# Side-chain swaps in a nanobody against a winged helix-turn-helix domain-containing protein

The target is a winged helix-turn-helix domain-containing protein, possibly just one domain of it: MAGNIDPAPLPRNDVRRIYDLIAHSPTPLTLEQVTAQCPQYAPGQVYWACGTMVRQAIIRPQPAARSDRANPDPGFDVLLPFEENYIGWEDAK

The starting nanobody, numbered sequentially along the chain rather than by an antibody scheme, is: QVQLVESGGGLVQPGRSLRLSCAASGYSLRFFNMAWYRQAPGKQRELVASITISGSTNYADSVKGRFTISRDNGKNTVYLQMNSLKPEDTAVYYCNVEEFDYWGQGTQVTVSS

All structures and outcomes described here are computed predictions for the binding interface, not measurements.

## Trial 1: E99K

Swapping glutamate for lysine at position 99, in the nanobody's CDR3, sends computed binding far down. E99 lies against target G51, V54 and R55 and forms a salt bridge with R55. With lysine, the nanobody can no longer be placed confidently on the target. The likely reason is that charge reversal turns an attraction to R55 into a repulsion. The starting design remains the running best.

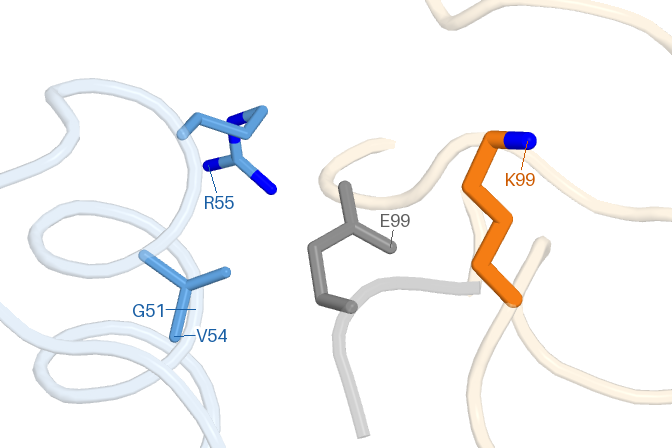
E99K laid onto the earlier pose near target G51, V54 and R55, with the old side chain gray, the new one orange and target residues blue. Dashes in these pictures mark polar contacts in a single prediction; a bond that most other predictions lack is treated as absent in the text.

## Trial 2: F32L

The CDR1 swap F32L is predicted to bind worse and is dropped. F32 rests against target Y47, whereas the leucine variant has no reliable binding arrangement. Leucine is still hydrophobic, so hydrophobicity alone seems insufficient here. The size and flat face of phenylalanine may suit the tyrosine better.

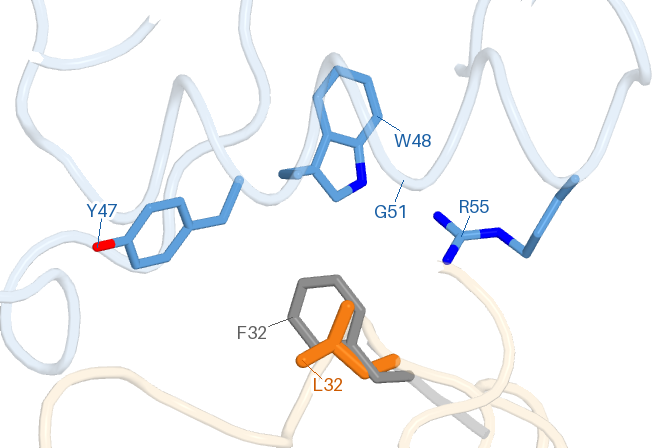
F32L beside target Y47, W48, G51 and R55.

## Trial 3: Y102R

Y102R, in CDR3, gives a better predicted binder. The tyrosine leans on target N71, while the arginine forms salt bridges with target E32 and D73 and lies against D73. Nanobody V2 also gains a backbone hydrogen bond to target E32. Arginine's long side chain ends in a broad, positively charged group, which probably suits these neighboring acids better than a neutral ring does. This variant becomes the running best.

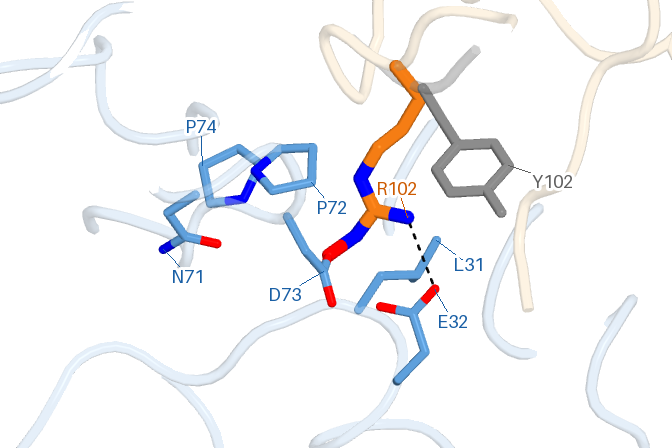
Y102R among target L31, E32, N71, P72, D73 and P74.

## Trial 4: Y27T

Computed binding goes down with Y27T in CDR1. Both side chains contact target Y47, but nanobody V2 loses a contact with target L31. Threonine is short and partly polar, so it may offer Y47 less nonpolar surface even though the two still touch. The running best keeps Y27.

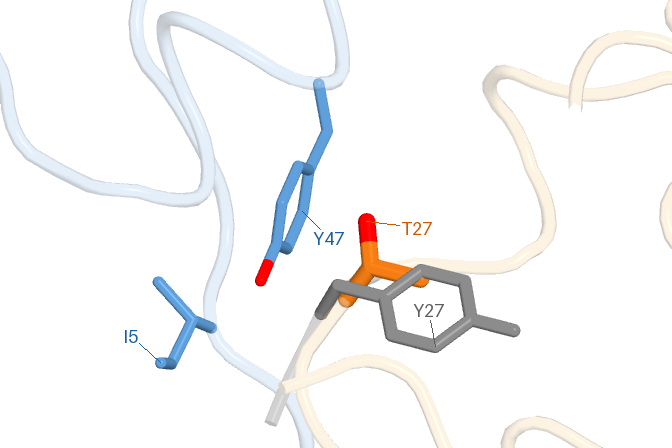
Y27T with target I5 and Y47.

## Trial 5: S28T

S28T, also in CDR1, is computed to be unfavorable and is not kept. Threonine preserves the serine's hydrogen bond to target D6 and adds close contact with that residue. Elsewhere, however, nanobody V2 loses touch with target L31, and nanobody R102 no longer sits snugly against target D73. The extra methyl group may shift the fit enough to cost more than it gains locally.

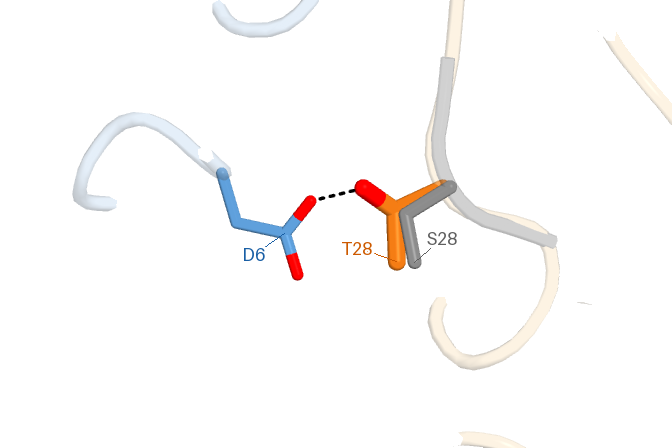
S28T next to target D6.

## Trial 6: F32V

F32V makes a far poorer predicted binder than the running best. The ring that meets target Y47 is removed, and no dependable model of the complex emerges. Valine is shorter than leucine, and both swaps are unfavorable, which suggests that smaller aliphatic groups cannot fill the space that phenylalanine occupies. F32 stays.

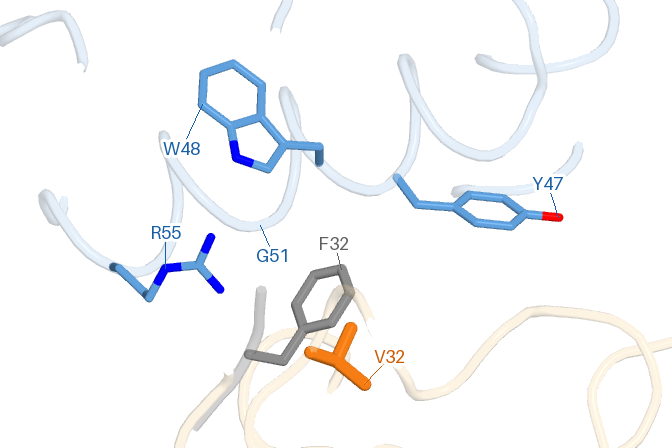
F32V near target Y47, W48, G51 and R55.

## Trial 7: Y27I and D101W

Together, Y27I in CDR1 and D101W in CDR3 are predicted to bind better, and both enter the running best. Each position keeps its partner: I27 contacts target Y47, and W101 contacts target P61. The gain comes even though nanobody V2 loses its contact with target L31 and its hydrogen bond to E32, and nanobody S28 loses its hydrogen bond to target D6.

Tryptophan offers a broad face for a proline ring to rest on, and isoleucine may supply nonpolar surface that threonine lacks at position 27. Either could help, but neither is tested alone, so the credit belongs to the pair.

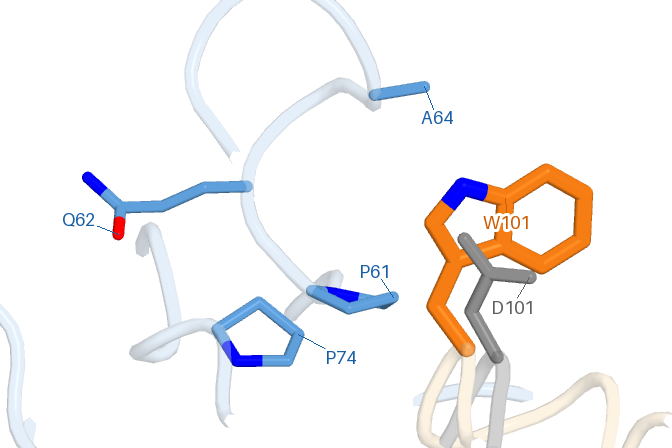
D101W with target P61, Q62, A64 and P74.

## Trial 8: F31Y and N33P

Combining F31Y and N33P in CDR1 lowers computed binding sharply, and neither is kept. F31 touches target D6, P7 and W48 and makes a backbone hydrogen bond to target R55, which nanobody N33 only grazes. The variant's placement is uncertain. Tyrosine adds a hydroxyl that needs room and a partner, while proline restricts the backbone and removes its amide hydrogen. Either might disturb the loop, and this trial cannot separate them.

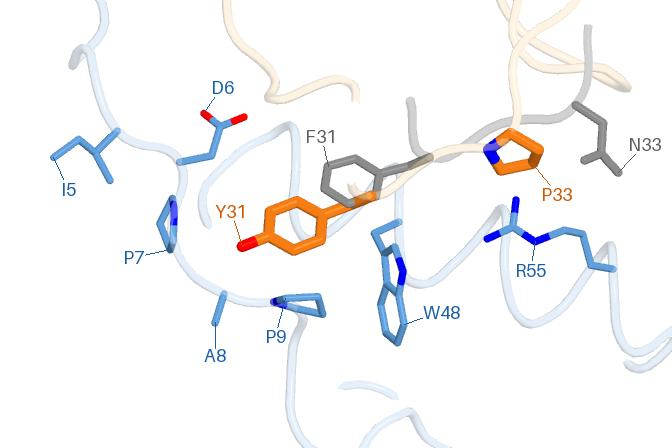
F31Y and N33P near target D6, P7, W48 and R55.

## Trial 9: F32W and E99K

The pair F32W and E99K is computed to be strongly unfavorable, leaving the running best unchanged. Beforehand, nanobody F32 meets target Y47 and nanobody E99 pairs with target R55. Afterward, there is no trustworthy binding geometry. E99K alone causes a large drop in trial 1 and could account for this one, so little can be learned about tryptophan at position 32.

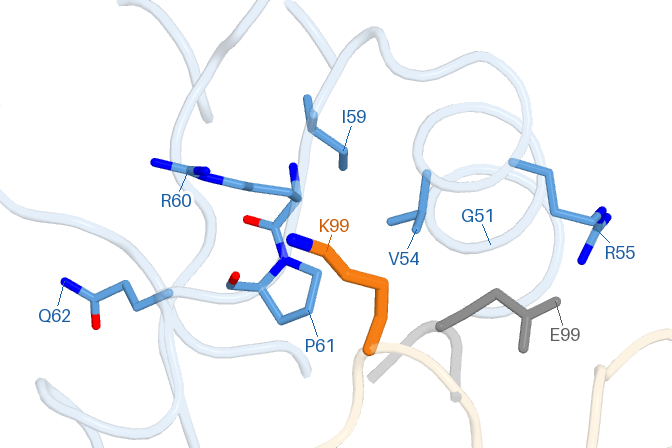
E99K laid onto the earlier pose, with target residues including G51, V54, R55 and P61.

## Trial 10: N33S and R102Y

With N33S and R102Y, the nanobody is predicted to bind far worse, and both swaps are discarded. Position 33 gives up its marginal contact with target R55. At 102, the salt bridges to target E32 and D73 give way to a contact with target L31 and a hydrogen bond to D73. Nanobody W101 also gains a contact with target R66.

Trial 3 favors arginine over tyrosine on its own, so the lost charge pairing probably contributes despite these new contacts. A cost from N33S cannot be excluded.

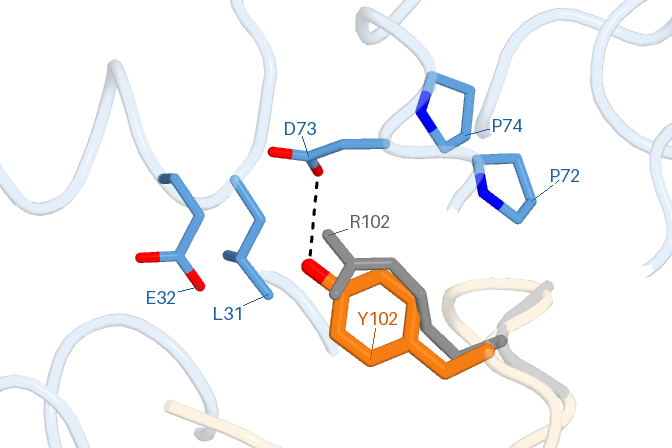
R102Y among target L31, E32, P72, D73 and P74.

## Trial 11: E99L

E99L brings a large fall in computed binding and is set aside. Leucine could in principle cover target G51 and V54 as glutamate does, but it cannot form the salt bridge with target R55, and the variant has no well-defined place on the target. Unlike lysine, leucine introduces no repulsive charge. This suggests that losing the acid is damaging in itself.

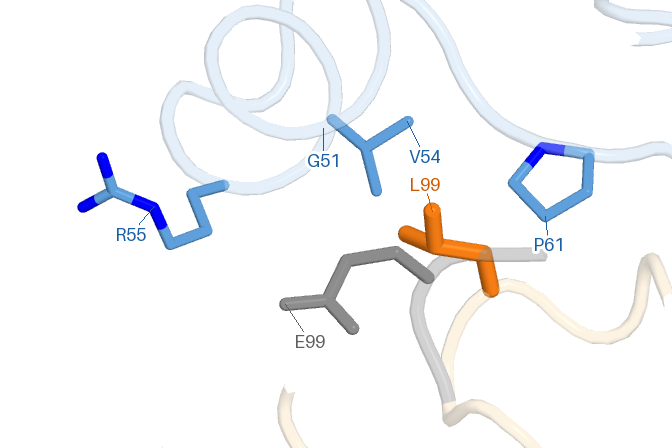
E99L beside target G51, V54, R55 and P61.

## Trial 12: I53M

The CDR2 swap I53M leaves predicted binding about the same. Isoleucine and methionine both lie against target R55. Arginine has a hydrocarbon stem as well as a charged tip, and either nonpolar side chain may serve as its neighbor. The running best retains I53.

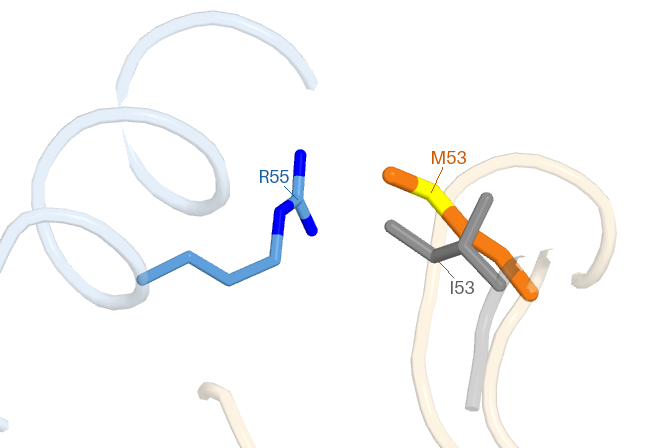
I53M next to target R55.

## Trial 13: S28R

S28R yields a poorer predicted binder and is not carried forward. In the running best, S28 only brushes target I5, while the arginine forms a salt bridge with target D6. The contacts do not explain the loss. One possibility is that the new ion pair fails to repay the cost of immobilizing a long side chain and stripping water from the charges.

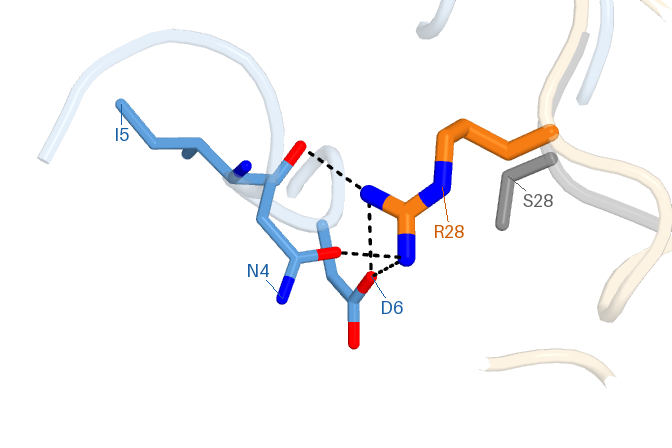
S28R with target N4, I5 and D6.

## Trial 14: E99F and F100I

Computed binding drops steeply when E99F and F100I are made together in CDR3, so both original residues stay. E99 supplies the salt bridge to target R55, and F100 nestles among target L31, Y47, C50, G51 and F76. The variant cannot be positioned with any certainty. Losing the acid fits the other results at position 99. Isoleucine may also fill the site of F100 poorly, but that effect is not isolated.

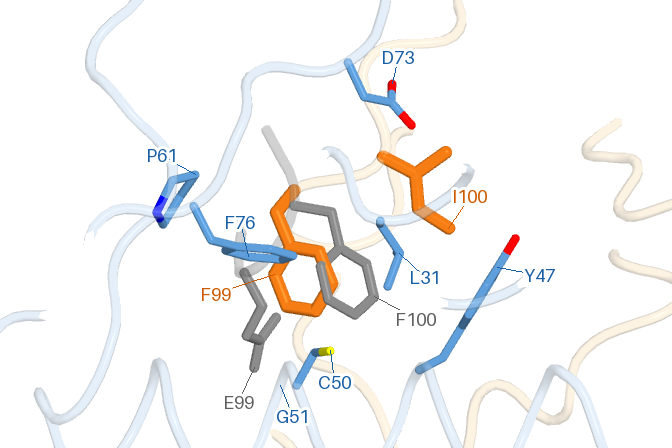
E99F and F100I near target L31, Y47, C50, G51 and F76.

## Trial 15: F31V

F31V, in CDR1, is computed to be favorable and joins the running best. Valine keeps the contact with target P7 and the backbone hydrogen bond to target R55, while giving up the ring's contacts with target D6 and W48. Nanobody S28 and R30 now both settle against P7, although R30 loses its salt bridge to D6 and nanobody V2 loses contact with target Y47.

A smaller side chain plausibly lets the loop close around the proline. The hydrogen bond can survive such a swap because it involves the backbone.

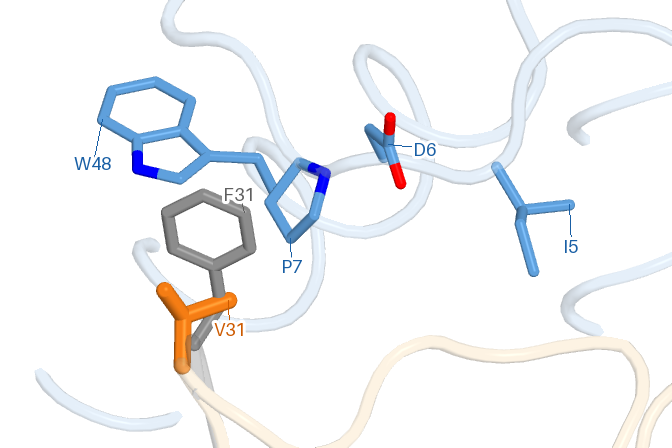
F31V with target I5, D6, P7 and W48.

## Trial 16: E98R

Computed binding is essentially unchanged by E98R in CDR3, and the swap is not adopted. Glutamate makes only glancing contact with target P61, and arginine finds no consistent partner. Charge reversal is probably tolerated because this side chain is hardly engaged, unlike its neighbor E99.

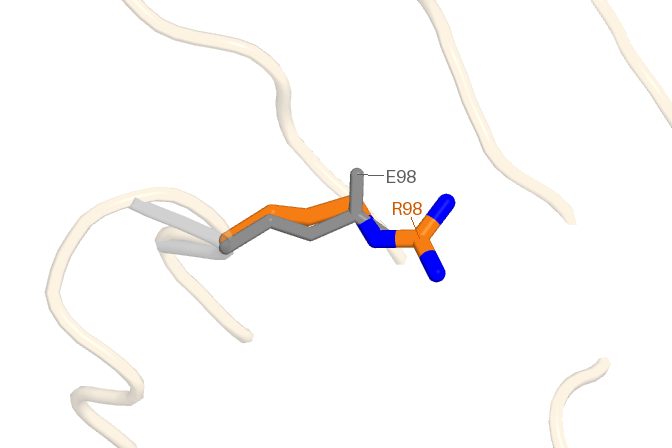
E98R, with no target residue close enough to be drawn.

## Trial 17: G26S and R30S

The CDR1 swaps G26S and R30S are predicted to bind about as well as the running best, which stays as it is. Position 26 skims target I5 and Y47 as either glycine or serine. At position 30, the arginine's contact with target P7 becomes faint with serine. Neither position seems decisive here, although opposing effects could cancel.

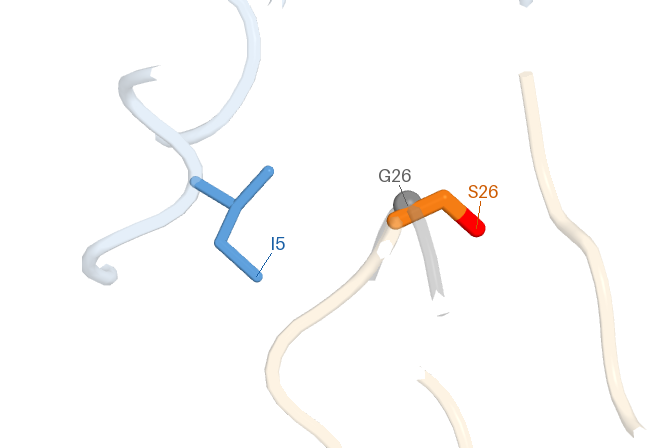
G26S beside target I5.

## The design with Y27I, F31V, D101W and Y102R

The overall best is the design from trial 15, which carries Y27I, F31V, D101W and Y102R. It is predicted to bind far better than the starting nanobody, and its interface is modelled with confidence.

Its sequence is: QVQLVESGGGLVQPGRSLRLSCAASGISLRVFNMAWYRQAPGKQRELVASITISGSTNYADSVKGRFTISRDNGKNTVYLQMNSLKPEDTAVYYCNVEEFWRWGQGTQVTVSS

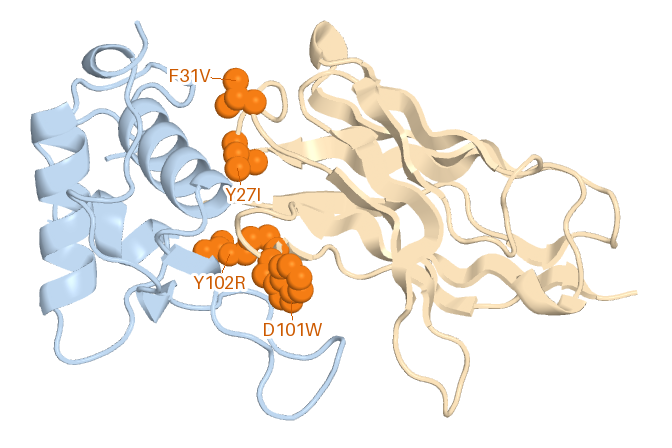
The whole final complex, with the target pale blue, the nanobody pale orange and the side chains that differ from the start as orange spheres.

## What this target wants from a binder

The predictions favor a CDR3 that combines matched charges with large nonpolar side chains. Glutamate at 99 pairs with target R55, and arginine at 102 pairs with target E32 and D73. Between them, F100 sits among target L31, Y47, C50, G51 and F76, and W101 covers target P61, although neither ring is tested alone.

In CDR1, the predictions favor phenylalanine at 32 against target Y47 and a compact valine at 31 against target P7. Position 27 appears to need substantial nonpolar surface for Y47, and serine at 28 does better than threonine or arginine. In CDR2, position 53 accepts isoleucine or methionine beside target R55. Framework residues Q39 and Y94 form hydrogen bonds to target R69, and framework R45 lies against it despite their like charges, but no trial tests these contacts.

The swaps to avoid, according to the predictions, are those that remove the acid at 99, return 102 to tyrosine or put a smaller aliphatic residue at 32, along with threonine at 27 and the combination of F31Y and N33P. An added contact, even a salt bridge, does not guarantee better computed binding, so each swap needs judging across the whole interface.